Tuning a nanobody against an eL8-family protein

The target, an eL8/eL30/eS12/Gadd45 domain-containing ribosomal protein from an Oscillospiraceae bacterium: MSRKIISALSLARRGGKLEMGFLASKTAVEKNRAKVIAVTSDISEGTLKKIKRVCLEGDVDIAYLPITKEDLEKQGMRSFVLCAICDDNFKNLLDKAMGEADIC

The starting nanobody: EVQLVESGGGLVQTGDSLRLSCAASGSNFIRPNEAWFRQAPGKQRELVARVNIIKPPEYADFAKVRFTISRDTAKQTVYLQMSSLRPEDTAVYYCAVRKNKELYWGQGTQVTVSS

In silico complex, binder last:
């Protein structure tokens, strides 16, 4: 089930609609490109607090992913603890994948 | 697009408690800022309480003691617990989210408090 989440992120990256890491994601929110911010389950408390403030100020939803930085690496993704999805279609794809992740 | 659905209103007596719920259908994401407003007949809509992902909840003066806002992230639901209800609390209660610096409302739920 987490593979569908990682697949959605990979598709967004290949489509040029994924900003990875704190600075790129913050910039995407400030420039009104970010449609959702996704964070990994192993994000540090300090980093999470910082991105929450960015999301609050920018009116951007947060996806709490049930995956770790290591899970991204195992599936061939560049590792990160947070990212911005900058396209509504990829945001909706992630949302669907998250709804299905609770099955197992 | 998120739709907000309020529930839990009804007719109650002075001194009763009610718990209002606001569900955000169709999303597994967490909204960073949500609020409850109310509108009594002939009055302007007013803030009751606000919850966000960082700071403690904020309350209007009339709500500070008697009302509690909370969020259940697993259920994607924001609650307003109202206690010691008074006839002056009679209003339609709306939940709201901020989007592009504007507030968007649910359909509202009627709360009527009789003497």
């Amino acid at each position: 089930m987490s593979r569908k989440i990682i697949s959605a992120l990979s598709l967004a990256r290949r489509g040029g609609k994924l900003e990875m890491g704190f600075l790129a994601s913050k910039t995407a929110v400030e420039k009104n490109r970010a449609k959702v911010i996704a964070v990994t389950s192993d994000i540090s408390e300090g980093t999470l607090k910082k991105i929450k403030r960015v999301c609050l100020e920018g009116d951007v939803d947060i996806a709490y992913l049930p995956i770790t930085k290591e899970d991204l690496e195992k599936q061939g993704m560049r590792s990160f603890v947070l990212c911005a999805i900058c396209d509504d279609n990829f945001k909706n794809l992630l949302d669907k994948a998250m709804g299905e992740a609770d099955i197992c | 697009e998120v739709q907000l659905v309020e529930s839990g209103g009804g007719l109650v007596q002075t001194g009763d408690s009610l718990r209002l719920s606001c569900a955000a259908s169709g999303s597994n994401f967490i909204r960073p800022n949500e609020a409850w407003f109310r509108q009594a007949p002939g009055k302007q809509r007013e803030l009751v309480a606000r919850v966000n992902i960082i700071k403690p909840p904020e309350y209007a003066d009339f709500a500070k003691v008697r009302f509690t806002i909370s969020r259940d992230t697993a259920k994607q639901t924001v609650y307003l617990q109202m206690s010691s209800l008074r006839p002056e609390d009679t209003a339609v209660y709306y939940c709201a989210v901020r989007k592009n610096k504007e507030l968007y409302w649910g359909q509202g739920t009627q709360v009527t408090v009789s003497s």

The site spans two target helices, one carrying K52 and L56, the other D95 and M98, plus a loop around D59 and the strand from I62 to Y64. The binder's CDR1 reaches across it, CDR2 meets the L56 helix, and CDR3 touches the loop. Numbering is sequential along each chain, not an antibody scheme.

All structures and outcomes here are model predictions, and experiments might disagree. Every swap is in the binder, and each round is compared with the best design so far.

1. Does binding go up, down or stay flat after R31P, P32I and R98W? Result: Flat, as predicted here, so the starting design stays. I32 keeps the target's C55 and L56 but trades D59 and V60 for I62. W98 rests against target D59 as arginine did, and position 31 still only grazes target D61. New polar contacts elsewhere bring no clear net gain.

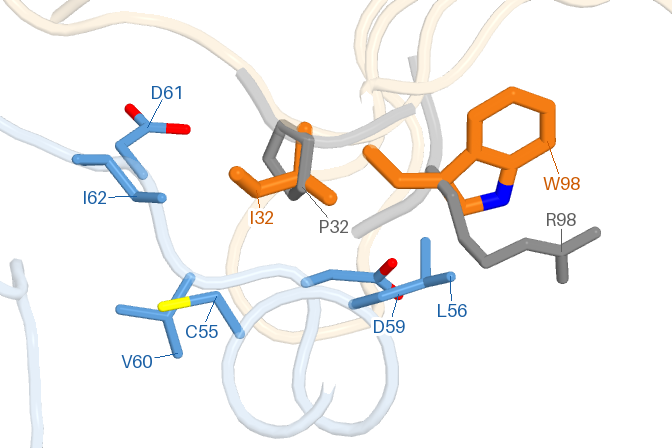
P32I and R98W near target C55, L56, D59 and I62, with old side chains gray, new ones orange and target residues blue. In every panel, a dashed line is a polar contact in that particular model; the discussion ignores those that don't recur across predictions.

2. Is the binder weaker or stronger with N28R and P32I? Result: Predicted weaker. R28 gains a salt bridge to target D102 but gives up asparagine's side-chain hydrogen bonds to D95. I32 shifts toward target I62 again, and binder F29 loses target D61. The salt bridge may not cover those losses.

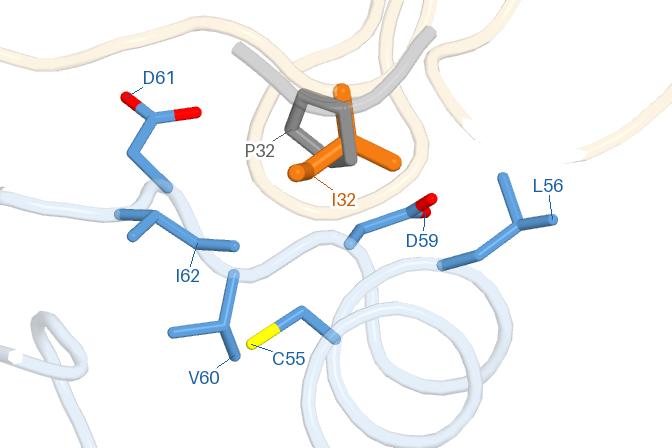
P32I beside target C55, L56 and I62.

3. Is binding preserved with G26L, F29Y and I54L? Result: No, the model has it reduced. F29 nestled among the target's V36, D61, A63, K91, L94, D95 and M98. Tyrosine hydrogen-bonds to D95 but loses D61, K91 and L94, so its hydroxyl may suit this greasy pocket poorly. L26 now leans on target D95, binder N28 loses its bonds there, and L54 keeps isoleucine's partners.

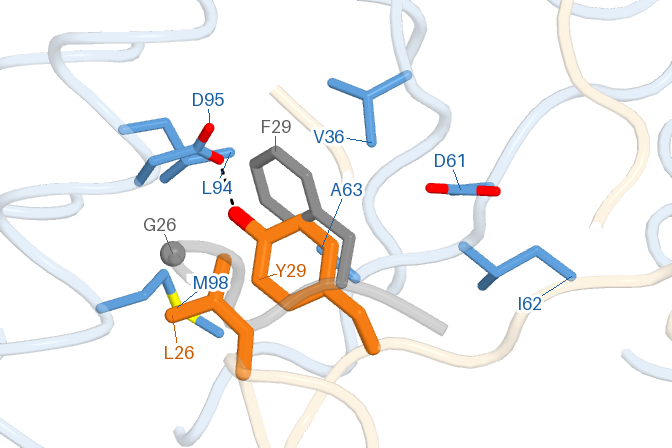
F29Y and G26L near target V36, A63, D95 and M98.

4. How would a binder carrying S27P, F29L and N100S fare? Result: Likely far worse, with no reliable placement on the target. S27 and N100 hardly touched it, so losing the ring at 29 is a natural suspect, though proline could also distort CDR1.

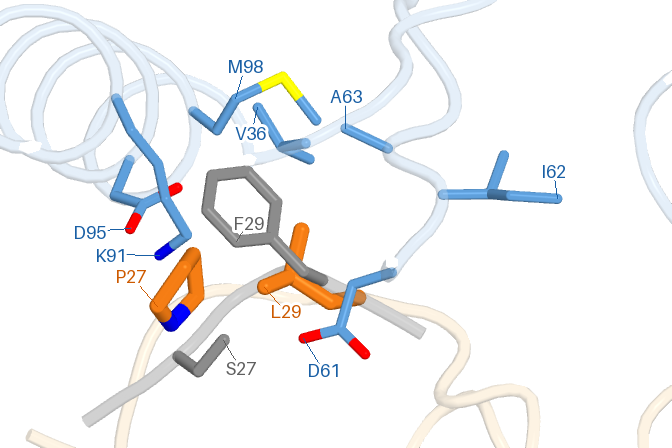
F29L and S27P near target V36, A63, D95 and M98.

5. True or false: S27M, P32L and K99R would impair recognition? Result: True, and severely, in the prediction. The model cannot settle on a complex. Only P32 had substantial contacts, along target C55 to V60. Leucine may fit there badly, but the swaps cannot be separated.

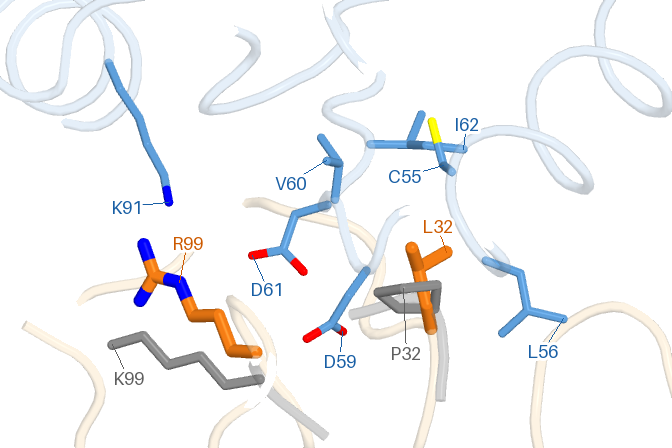
P32L and K99R near target C55, L56, D61 and K91.

6. Are N28S, I30G and I54P good or bad for binding? Result: Predicted very bad, with no convincing docked structure. The old residues held the target's D95, its I62 strand and its L56 helix. Glycine probably loosens the strand pairing, while proline constrains CDR2.

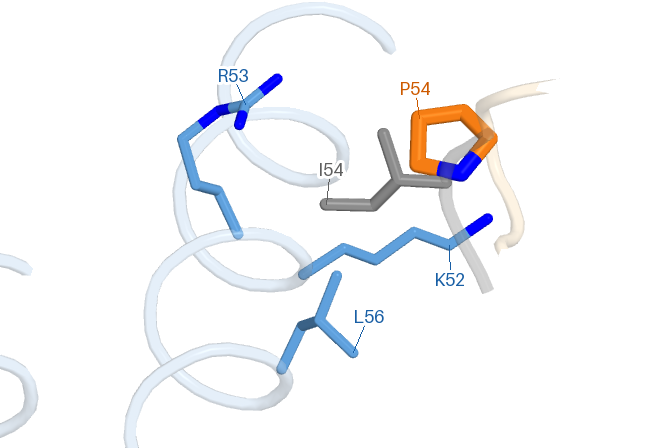
I54P, laid onto the earlier design's pose, beside target K52, R53 and L56.

7. Up, down or flat after P32A, I53V and N100D? Result: Far down in the model, which finds no dependable binding mode. Alanine and valine offer less surface to target L56 and K52 respectively, and D100 brings negative charge near target D59. Any of these could contribute.

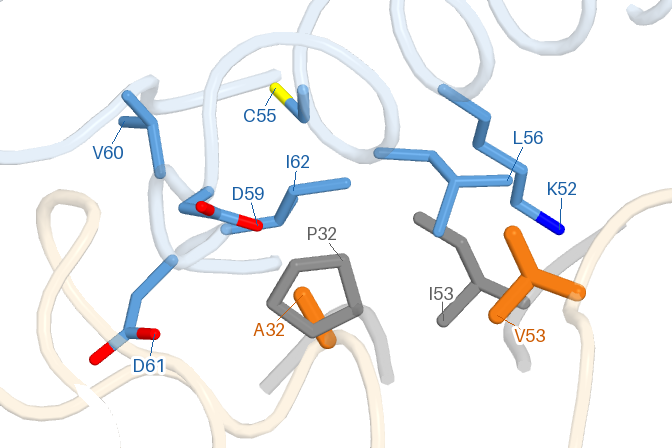
P32A and I53V, laid onto the earlier design's pose, near target K52, C55 and L56.

8. Weaker or stronger with N28R, P32I and R98F? Result: Predicted stronger, and all three swaps carry forward. R28 bridges to target D102, I32 reaches target I62, and binder N33 gains a hydrogen bond to target D59. This is round 2 plus R98F, so phenylalanine makes the difference in this background. Like arginine, it lies against D59; perhaps the ring supports the neighboring loops better.

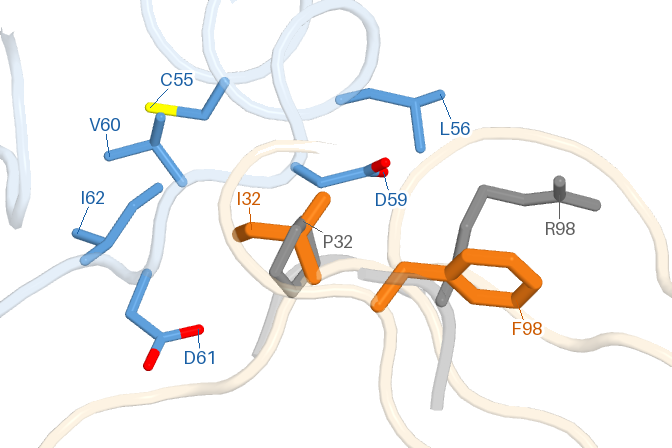
P32I and R98F near target C55, L56, D59 and I62.

9. Does binding survive R28M, N100W and K101W? Result: No, predicted binding drops sharply and the placement becomes uncertain. Methionine cannot form the salt bridge to target D102. Two bulky rings may also crowd CDR3, where N100 hydrogen-bonded to the backbone of target A34 and D59, and K101 touched G58.

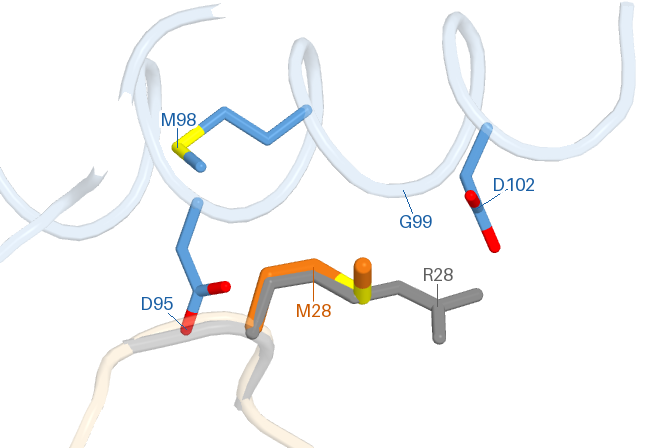
R28M near target D95, M98, G99 and D102.

10. How would the binder do with I54L and F98Q? Result: Likely far worse. L54 keeps the target's K52, R53 and L56, and Q98 even adds a hydrogen bond to D59. But binder N33 slips off target L56, and N100 loses target A34. A flexible polar side chain at 98 may support these loops less well than a ring.

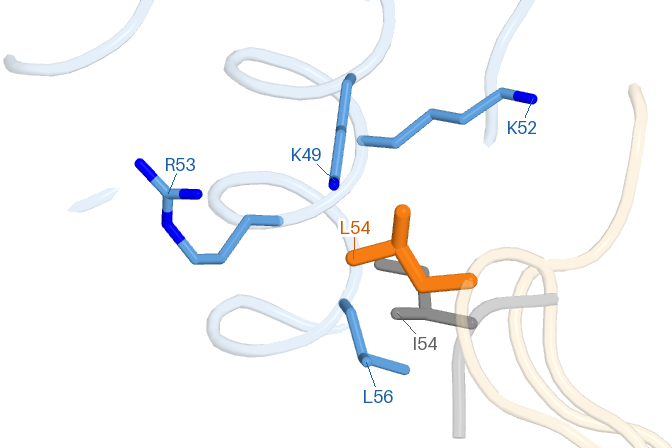
I54L beside target K52, R53 and L56.

11. True or false: R28N and R31Y would hurt recognition? Result: True, with a large predicted loss and no trustworthy complex. Position 28 gives up its salt bridge to target D102, yet asparagine served in the starting design. That casts suspicion on Y31 or the combination, although R31 only brushed target D61.

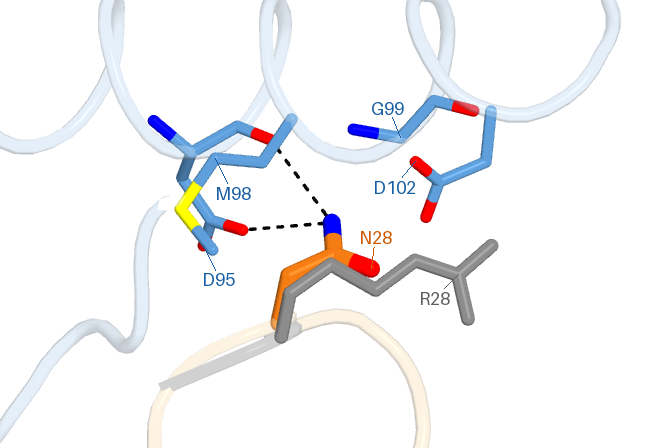
R28N near target D95, M98 and D102.

12. Good or bad: F29Q, N52P and K101T? Result: Very bad, according to the model, which cannot dock the variant with confidence. Polar glutamine is an unlikely fit for the hydrophobic pocket around target V36 and M98. The other swaps change residues touching target L56 and G58, so the cause may be shared.

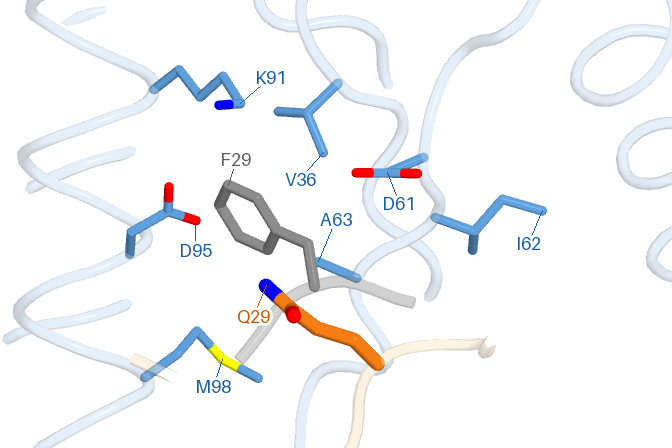
F29Q near target V36, A63 and M98.

13. Up, down or flat with I30M and I54F? Result: Predicted far down. M30 keeps the backbone pairing with target I62 and the packing on Y64. F54, however, leaves target K52, R53 and L56 and touches only K49, suggesting that a ring fits poorly against this helix.

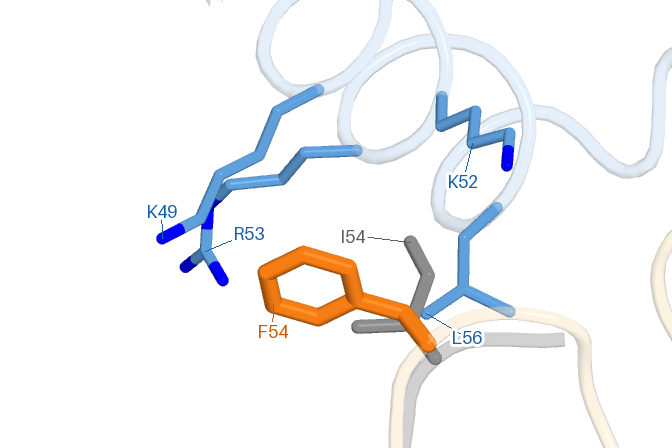
I54F near target K49, K52, R53 and L56.

14. Weaker or stronger with R28G, I30F and R31Y? Result: Much weaker in the prediction. G28 keeps its backbone bond to target D95 but loses M98, G99 and D102. F30 retains isoleucine's partners and Y31 settles against target D61, while binder I32 loses target I62. Stripping away the arginine side chain at 28 plausibly contributes.

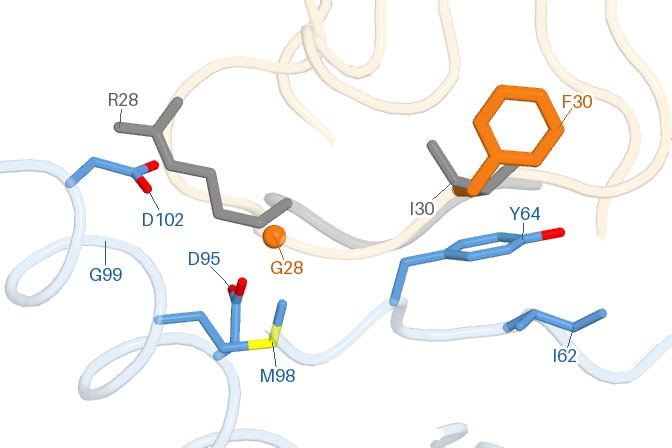
R28G and I30F near target I62, Y64, M98 and D102.

15. Is binding preserved with I54L and F98W? Result: Preserved and improved, the model predicts, so both swaps carry forward. L54 still lies on target K52, R53 and L56, and W98 on D59, so the contacts do not explain the gain. Round 10 differs only at 98, showing that tryptophan far outperforms glutamine here. Leucine's own contribution is unresolved.

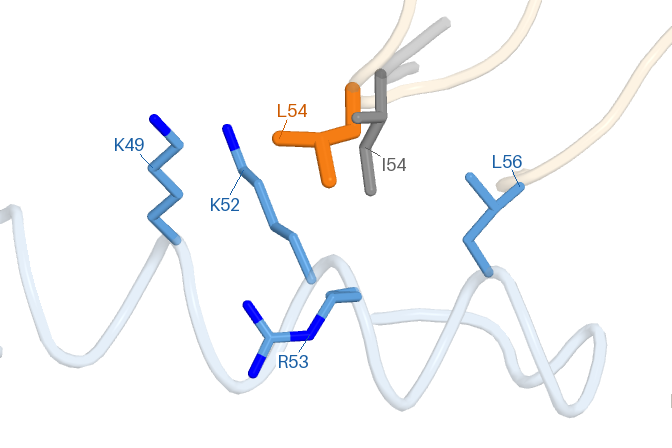
I54L against target K52, R53 and L56.

16. How would a binder with I30V and W98F fare? Result: Likely worse. V30 keeps the target's I62 and Y64, and F98 keeps D59, but binder K101 loses target G58. Both side chains shrink, which may loosen the fit.

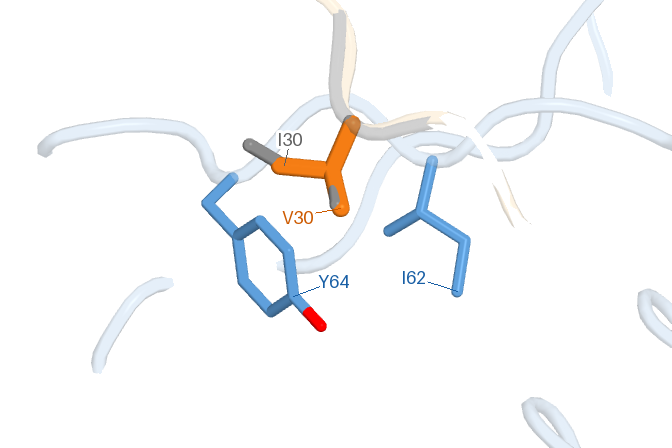
I30V beside target I62 and Y64.

17. True or false: I30V, N52D and W98F would impair recognition? Result: True, with a large predicted loss. This is round 16 plus N52D, which appears to deepen the drop. D52 still touches target L56, but F98 nearly leaves target D59, and binder N100 loses target A34. A charge beside the hydrophobic L56 may be costly.

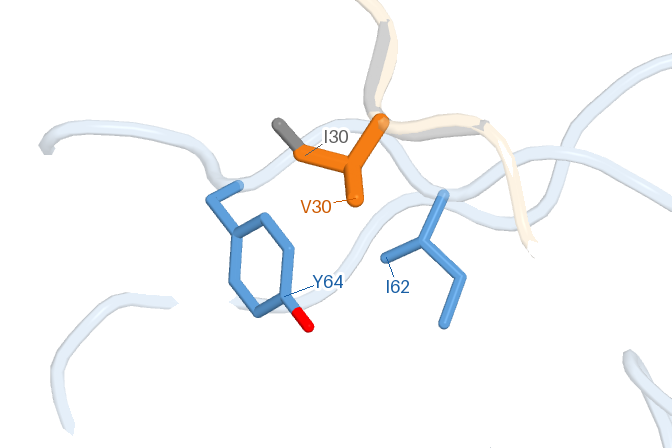
I30V next to target I62 and Y64.

The best design overall comes from round 15 and carries N28R, P32I, I54L and R98W. It is predicted to bind better than the start, with moderate confidence in the modelled interface.

Its sequence: EVQLVESGGGLVQTGDSLRLSCAASGSRFIRINEAWFRQAPGKQRELVARVNILKPPEYADFAKVRFTISRDTAKQTVYLQMSSLRPEDTAVYYCAVWKNKELYWGQGTQVTVSS

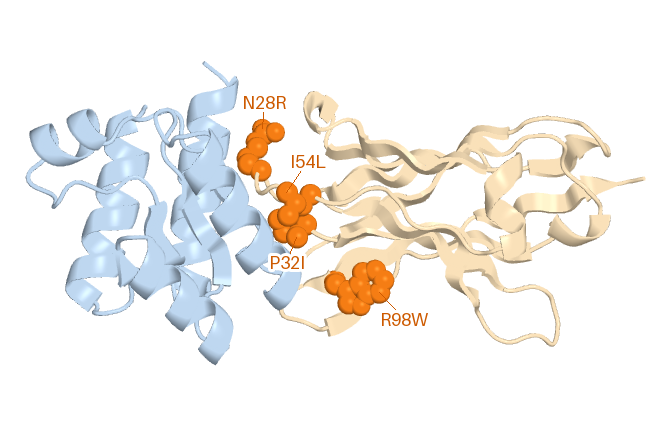
The final complex, with the target pale blue, the binder pale orange and side chains that differ from the start as orange spheres.

What does this target want? The predictions favor an interface built around CDR1: F29 in the pocket lined by target V36, A63, L94 and M98, I30 pairing with the target's I62 strand, and I32 against its C55 and L56. R28 reaches target D102, though R28 and I32 paid off only alongside an aromatic residue at 98, next to target D59. In CDR2, they favor leucine or isoleucine at 54 and neutral asparagine at 52, both against target L56. In CDR3, N100 and K101 hold the target's loops.

They disfavor designs that replace F29 or I30, put proline or phenylalanine at 54, add negative charge at 52, or place glutamine at 98. Most of those swaps came in groups, so the warnings are tentative, with the clearest comparisons at 52 and 98.